# Mutations in a minibinder against a bacterial nucleotidyltransferase domain-containing protein

The target was a bacterial nucleotidyltransferase domain-containing protein.

Target sequence: MNIAKSKIKRRKSSVFRYKVIRKIRERISEYRPDKVYLFGSYARGEADELSDIDLVVIKETGEAFFDRIRHILKILDLNRAVDVLVYTPLEFQEMLQRENAFAEMILEEGILIYGR

Starting binder sequence: MSPNGRKIARRREEASRVVATADPRFAGNSSMKGAKGNLLKLLAAMEHLLDTGEPVDDDELDLIEARFSEYVRNFRAVSARLAAEARRRQ

Folding the sequences together gives this model.
Amino acid sequence: MNIAKSKIKRRKSSVFRYKVIRKIRERISEYRPDKVYLFGSYARGEADELSDIDLVVIKETGEAFFDRIRHILKILDLNRAVDVLVYTPLEFQEMLQRENAFAEMILEEGILIYGR
Amino acid sequence: MSPNGRKIARRREEASRVVATADPRFAGNSSMKGAKGNLLKLLAAMEHLLDTGEPVDDDELDLIEARFSEYVRNFRAVSARLAAEARRRQ
């Protein structure tokens, strides 16, 4: 068994032990996004009960930027601080093509919690 | 009040914990990387708004400003904590 593969798999499965992450997966399905990435302290395994939950959602939408965020926060309806950004597939693809540091960080360090 | 007010209050408490509770396992790796990630997140949001040209109202501008101030303050706290930790290890 590959030690590096085992460590990566264990880190990813540990985020699903968090009740709030499972609740997010359940509730976000109503929005029907293409993908949801978890990043930040939860993805790094450094979160506590006071940590923000950091999400990037990939979803085809015509909504204005802040309307997308309000829409997701209403769907999630959590009593926790959630920082979420929503990009369309084209927007995120264009960010990657421009070597945007945030988009690259999401692909390198983010954990896919919804979608393929 | 608003979810923004709760975030600001929670962020002040979190920054204080980073400074007051010196856990080496978290202060070095995660805190500086987290501070960088927060600033990249904010920059990406601002770049999107500039690229699309969509209007941003005063409440939304206030939110962006508050987030920027919070993240810079957190960066300062993390940097001070790491510098203090490095001095004790010498």

All structures and binding outcomes described here were predicted by a model, not measured in experiments.

## 1. Positions 31, 38 and 71

The first design changed S to A at position 31 and N to K at position 38, both in the binder's second helix, and Y to R at position 71 in its third. Only Y71 had touched the target, grazing D83.

This design was predicted to bind far better and became the parent sequence. The binder shifted, K38 formed salt bridges with target D52, D54 and D83, and R71 paired with D83, while A31 made no lasting contact. Placing positive charge against this acidic cluster probably helped, although no mutation was tested alone.

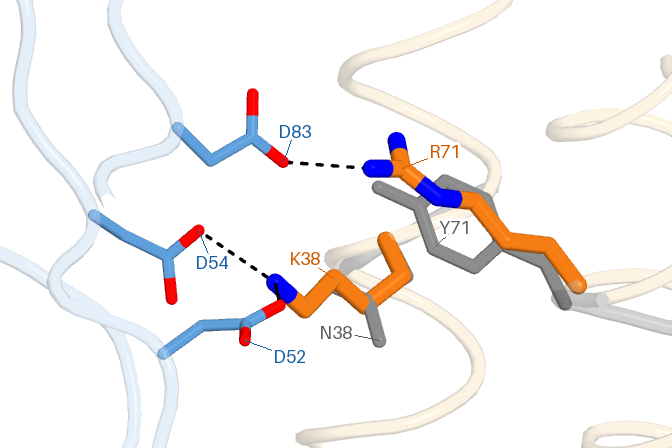
N to K at position 38 and Y to R at position 71, with old side chains gray, new ones orange and target D52, D54 and D83 blue. Dashes in these pictures mark polar contacts in a single prediction; the text counts only contacts that most of the models share.

## 2. Positions 54 and 60

E to K at loop position 54 was combined with E to D at position 60 in the third helix. Binder E54 had rested against target A64 and F65, hydrogen-bonding to the F65 backbone, while E60 lay against target F66 and paired with R70.

The calculation strongly disfavored the pair. D60 kept both partners but K54 lost its contacts, so the detached loop residue was a plausible cause.

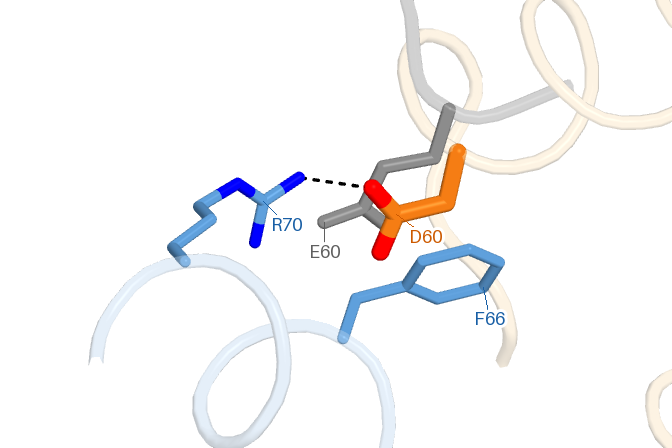
E to D at position 60, with target F66 and R70.

## 3. Positions 47 and 64

The mutations were E to Q at position 47, which had hydrogen-bonded to target N100, and I to L at position 64, which had leaned on target F66.

A much weaker binder was expected. L64 still met F66, but Q47 no longer held N100. The neutral amide may have been a poorer hydrogen-bond acceptor, or leucine a poorer fit.

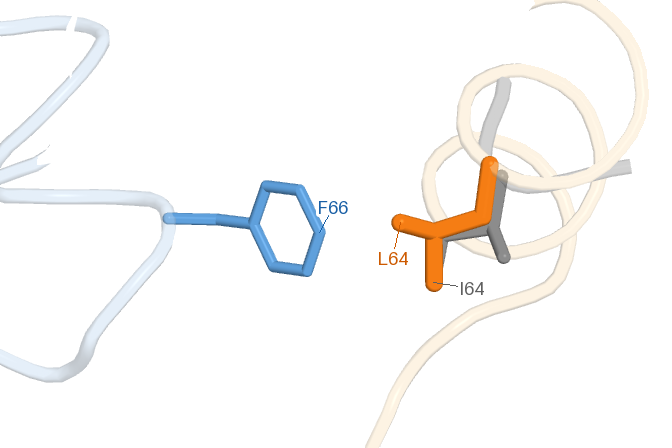
I to L at position 64, with target F66.

## 4. Positions 30 and 33

This design introduced S to L at position 30 and K to R at position 33. Binder S30 had hydrogen-bonded to target E46, and K33 had only brushed target E109.

It ranked far below the parent sequence. R33 remained marginal, and L30, lacking a hydroxyl, gave up the bond to E46. That small change did not clearly account for so large a drop.

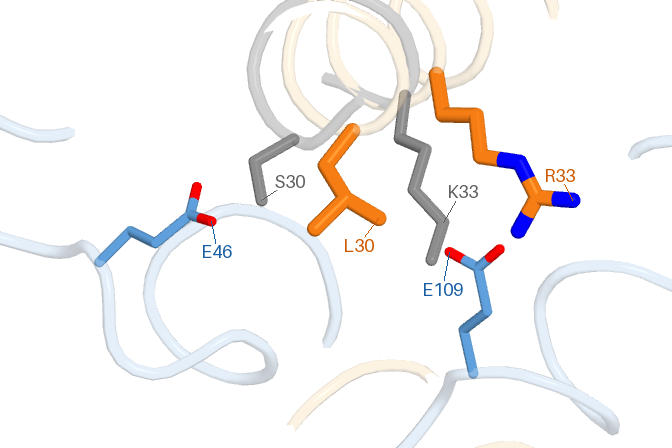
S to L at position 30 and K to R at position 33, with target E46 and E109.

## 5. Positions 41 and 63

K to V at position 41 accompanied L to F at position 63. Binder K41 had lain against target F39, L85 and F102, formed salt bridges with D54 and D83, and hydrogen-bonded to the D83 backbone. Binder L63 had grazed target F66.

By the model, binding was much less likely. V41 kept only the hydrophobic contacts, F63 added none, and binder L40, A45 and L49 each lost a packing partner. The mutations may have disturbed how the second helix sat.

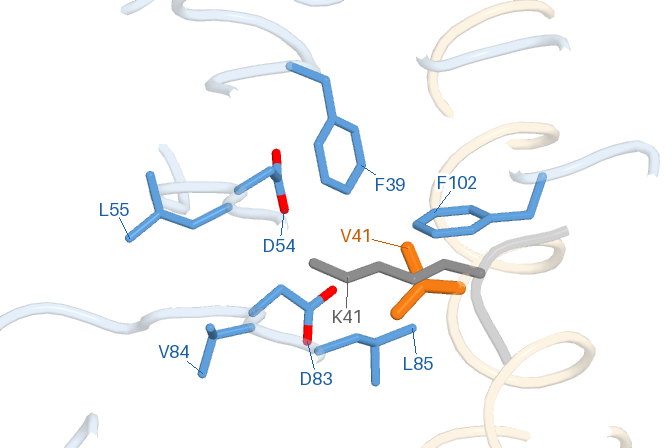
K to V at position 41, with target residues including F39, D54, D83, L85 and F102.

## 6. Positions 33 and 41

Here K to S at position 33, at the edge of target E109, was paired with K to M at position 41, between the target's acidic and hydrophobic residues.

The design was predicted to bind far worse. S33 stayed peripheral, while M41 lost the polar bonds but packed against target F39, D83, V84, L85 and F102. Removing two positive charges near acidic residues may have been too costly.

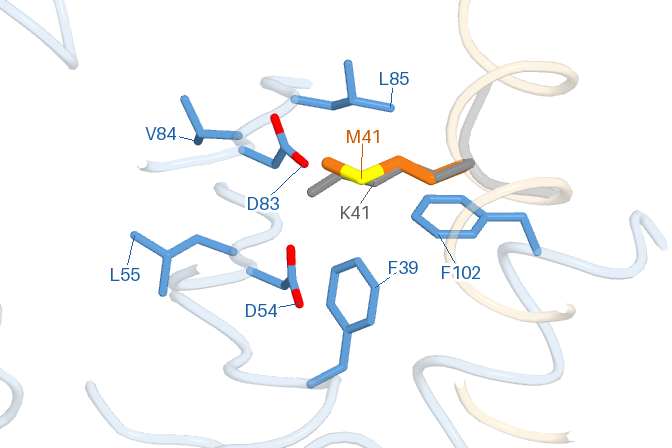
K to M at position 41, with target residues including F39, D83, V84, L85 and F102.

## 7. Positions 54, 60 and 64

The mutations were E to N at position 54, E to F at position 60 and I to T at position 64. The original residues had covered target A64, F65, F66 and R70.

This combination ranked far lower. The model could not place the binder reliably, so no contacts could be interpreted.

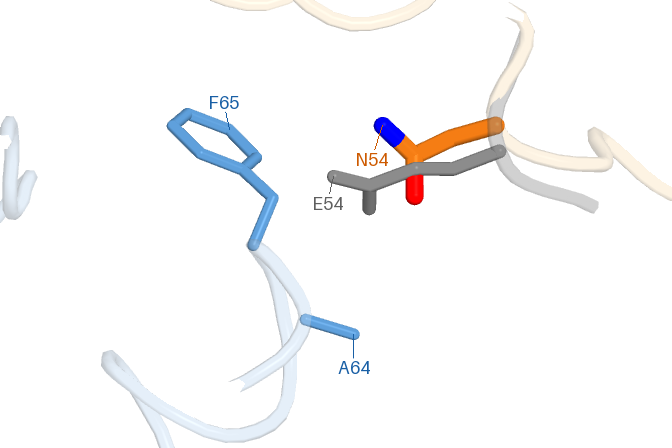
E to N at position 54, with target A64 and F65.

## 8. Positions 30 and 60

S to R at position 30, the partner of target E46, was combined with E to D at position 60, beside target F66 and R70.

Predicted binding was much worse. R30 formed a salt bridge with E46 and D60 kept its partners, but binder L49 lost target F66. Since design 2 also carried D60, the shorter acid may have contributed to both declines.

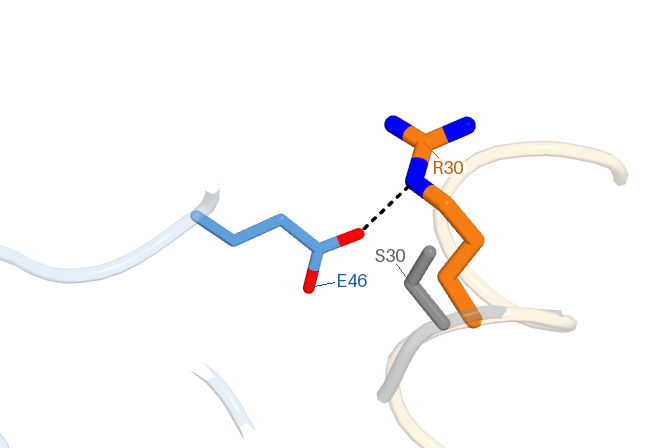
S to R at position 30, with target E46.

## 9. Positions 40 and 41

This design changed L to F at position 40, which had touched target A101 and F102, and K to Y at position 41, which had paired with target D54 and D83.

The calculation disfavored it heavily. F40 additionally reached target M105, and Y41 packed broadly and hydrogen-bonded to the backbone of target L55 and D83. However, the lysine's salt bridges disappeared and binder A45 lost target L85. Two adjacent rings may have been too bulky.

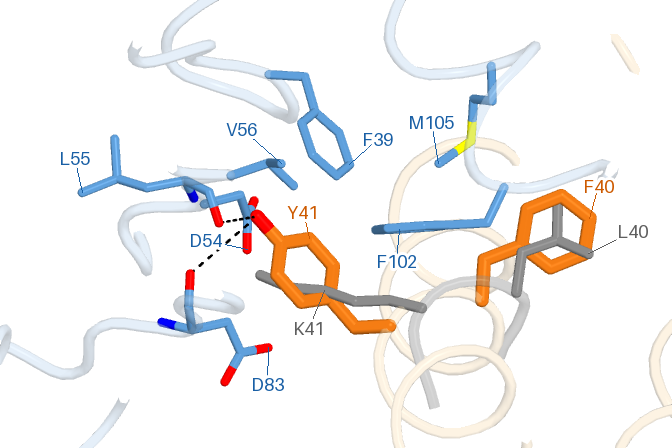
L to F at position 40 and K to Y at position 41, with target residues including F39, L55, D83, F102 and M105.

## 10. Positions 41 and 71

K to M at position 41 was joined by R to Y at position 71. Both original residues had formed salt bridges with target D83.

A far weaker binder was expected. M41 packed as in design 6, and Y71 offered D83 a hydrogen bond instead of a charge. Withdrawing two positive partners from that aspartate was a likely reason.

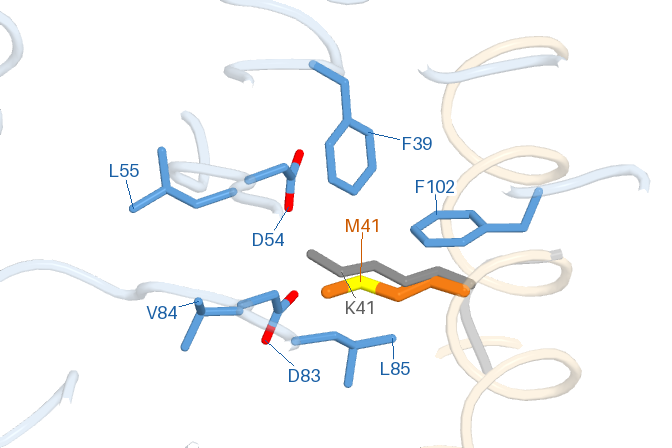
K to M at position 41, with target residues including D54, D83, L85 and F102.

## 11. Positions 41, 44 and 48

The mutations were K to G at position 41, A to N at position 44 and H to F at position 48. Binder K41 had spanned the acidic and hydrophobic patches, A44 had touched target F102, and H48 had met target F65 and Y87.

The design ranked about level with the parent sequence, which was retained. G41 made almost no contact and binder E47 lost target N100, but N44 hydrogen-bonded to target Y87 and F48 added target E91. These gains perhaps offset the losses, suggesting that K41 was replaceable.

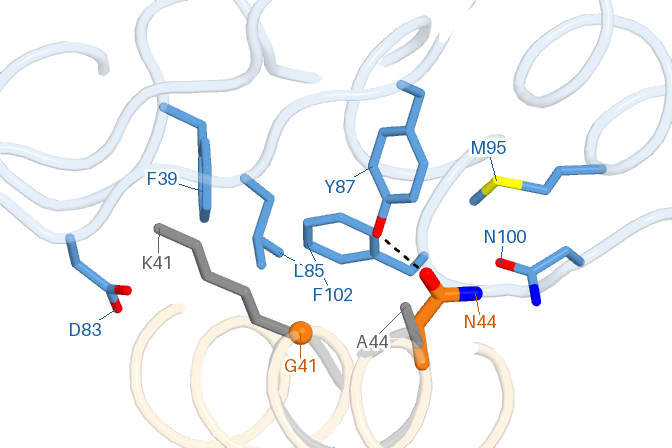
K to G at position 41 and A to N at position 44, with target residues including L85, Y87 and F102.

## 12. Positions 34 and 37

G to E at position 34 and G to F at position 37 replaced second-helix glycines that had skimmed target R44 and M105, respectively.

Predicted binding was essentially unchanged, and neither mutation was kept. F37 packed against target F39, D54, F102 and M105, E34 paired with target R44, and binder K33 with target E109. Repulsion between E34 and target D54, and loss of the bond from binder S30 to target E46, may have cancelled the gains.

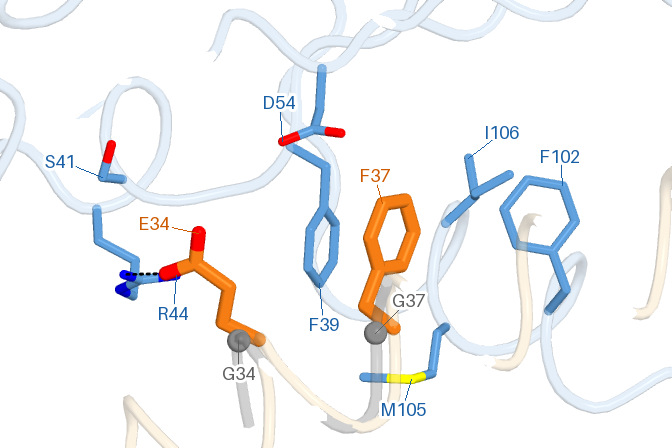
G to E at position 34 and G to F at position 37, with target residues including F39, R44, D54, F102 and M105.

## 13. Positions 5 and 41

G to L at position 5, a first-helix site with no lasting target contact, was combined with K to M at position 41, the partner of target D54 and D83.

This design was predicted to bind better and became the parent sequence. L5 stayed off the interface, and M41 packed as in designs 6 and 10, so contacts alone did not explain the gain. Methionine may have suited this largely hydrophobic site provided K33 and R71 remained, or leucine may have steadied the first helix.

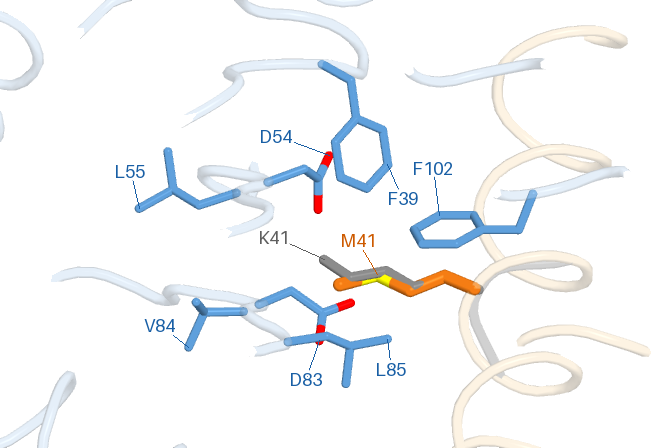
K to M at position 41, with target residues including F39, D83, V84, L85 and F102.

## 14. Positions 49 and 67

The design introduced L to F at position 49, against target F65 and F66, and R to W at position 67, which had paired with target D83.

By the model, it was much less likely to bind. F49 kept its partners, but W67 met F66 instead of D83, the binder shifted, and its E54 stopped packing against F65. The lost salt bridge and crowding around F66 were both plausible causes.

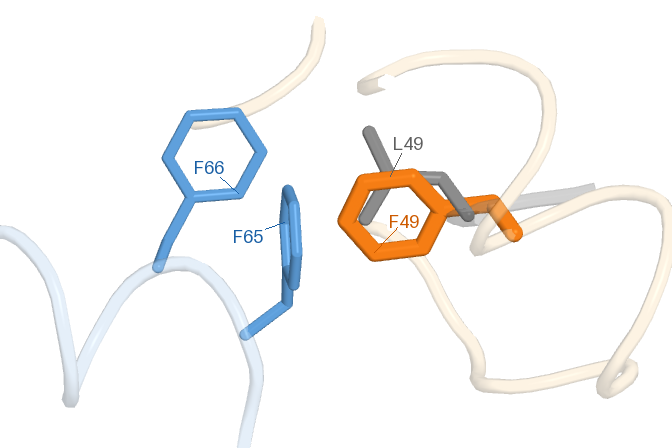
L to F at position 49, with target F65 and F66.

## 15. Positions 44 and 51

A to S at position 44 accompanied D to V at position 51. Binder A44 had touched target F102 and made a backbone hydrogen bond with Y87, while D51 had paired with target R98.

The calculation showed no real preference, and the parent sequence stood. S44 added a hydrogen bond to Y87 and V51 lost R98, so the effects may have balanced or both been small.

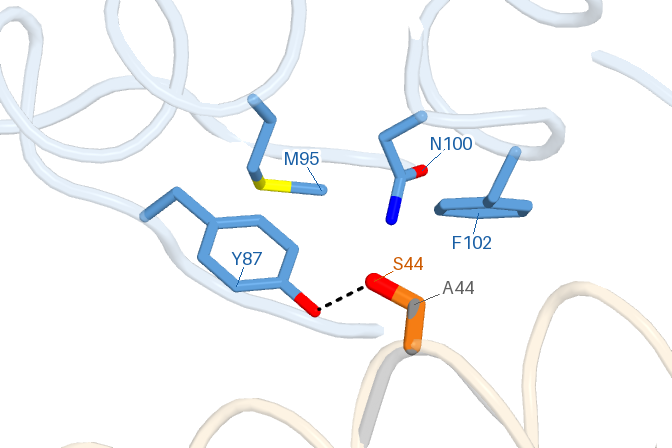
A to S at position 44, with target Y87, M95, N100 and F102.

## 16. Positions 30, 37 and 54

The mutations were S to E at position 30, G to F at position 37 and E to V at position 54. Binder S30 had bonded to target E46, G37 had grazed target F102 and M105, and E54 had held target A64 and F65.

The design ranked lower. E30 paired with target R44 instead, and F37 packed as in design 12, but binder M41 lost target F39 and V54 only brushed A64. Losing the backbone bond to F65 probably contributed.

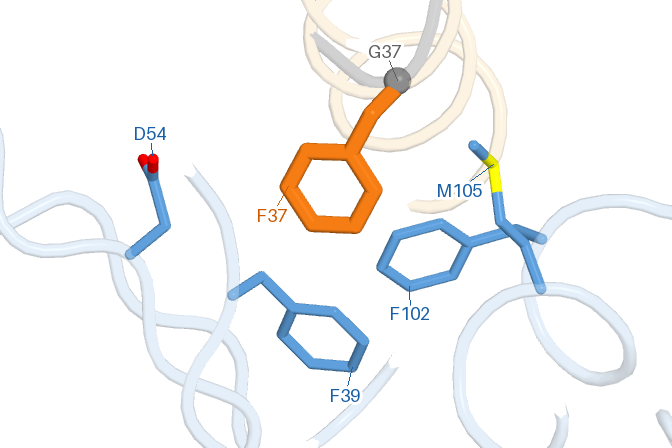
G to F at position 37, with target F39, D54, F102 and M105.

## What the predictions favored

Design 13 was the best overall, carrying L5, A31, K38, M41 and R71, and was predicted to bind far better than the starting sequence.

Final binder sequence: MSPNLRKIARRREEASRVVATADPRFAGNSAMKGAKGKLLMLLAAMEHLLDTGEPVDDDELDLIEARFSERVRNFRAVSARLAAEARRRQ

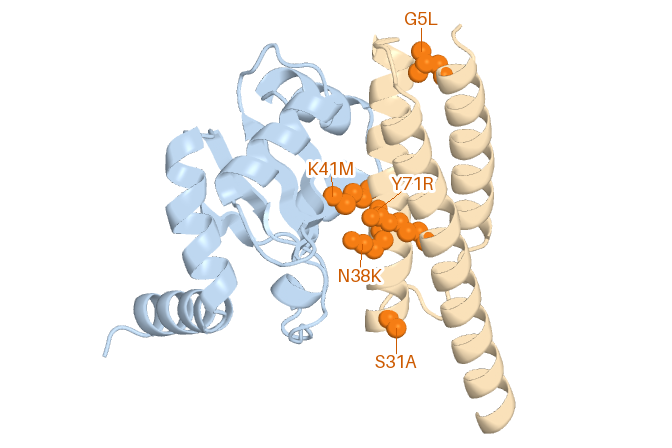
The final complex, with the target pale blue, the binder pale orange and side chains that differ from the start as orange spheres.

The predictions favored positive side chains at binder positions 38, 67 and 71, facing the target's acidic D52, D54 and D83. Nonpolar L40, M41, A44, A45, L49 and I64, together with H48, covered the hydrophobic surface around target F39, F65, F66, L85 and F102. Polar contacts came from binder S30, E47, E54 and E60, and every design mutating one of these ranked lower, though always alongside other mutations. Positions 44 and 51 appeared more tolerant.

The combinations to avoid were those that removed arginine from beside target D83, released the loop from target F65, shortened the glutamate at position 60, or put aromatic rings at both 40 and 41. Additional contacts alone did not reliably improve predicted binding.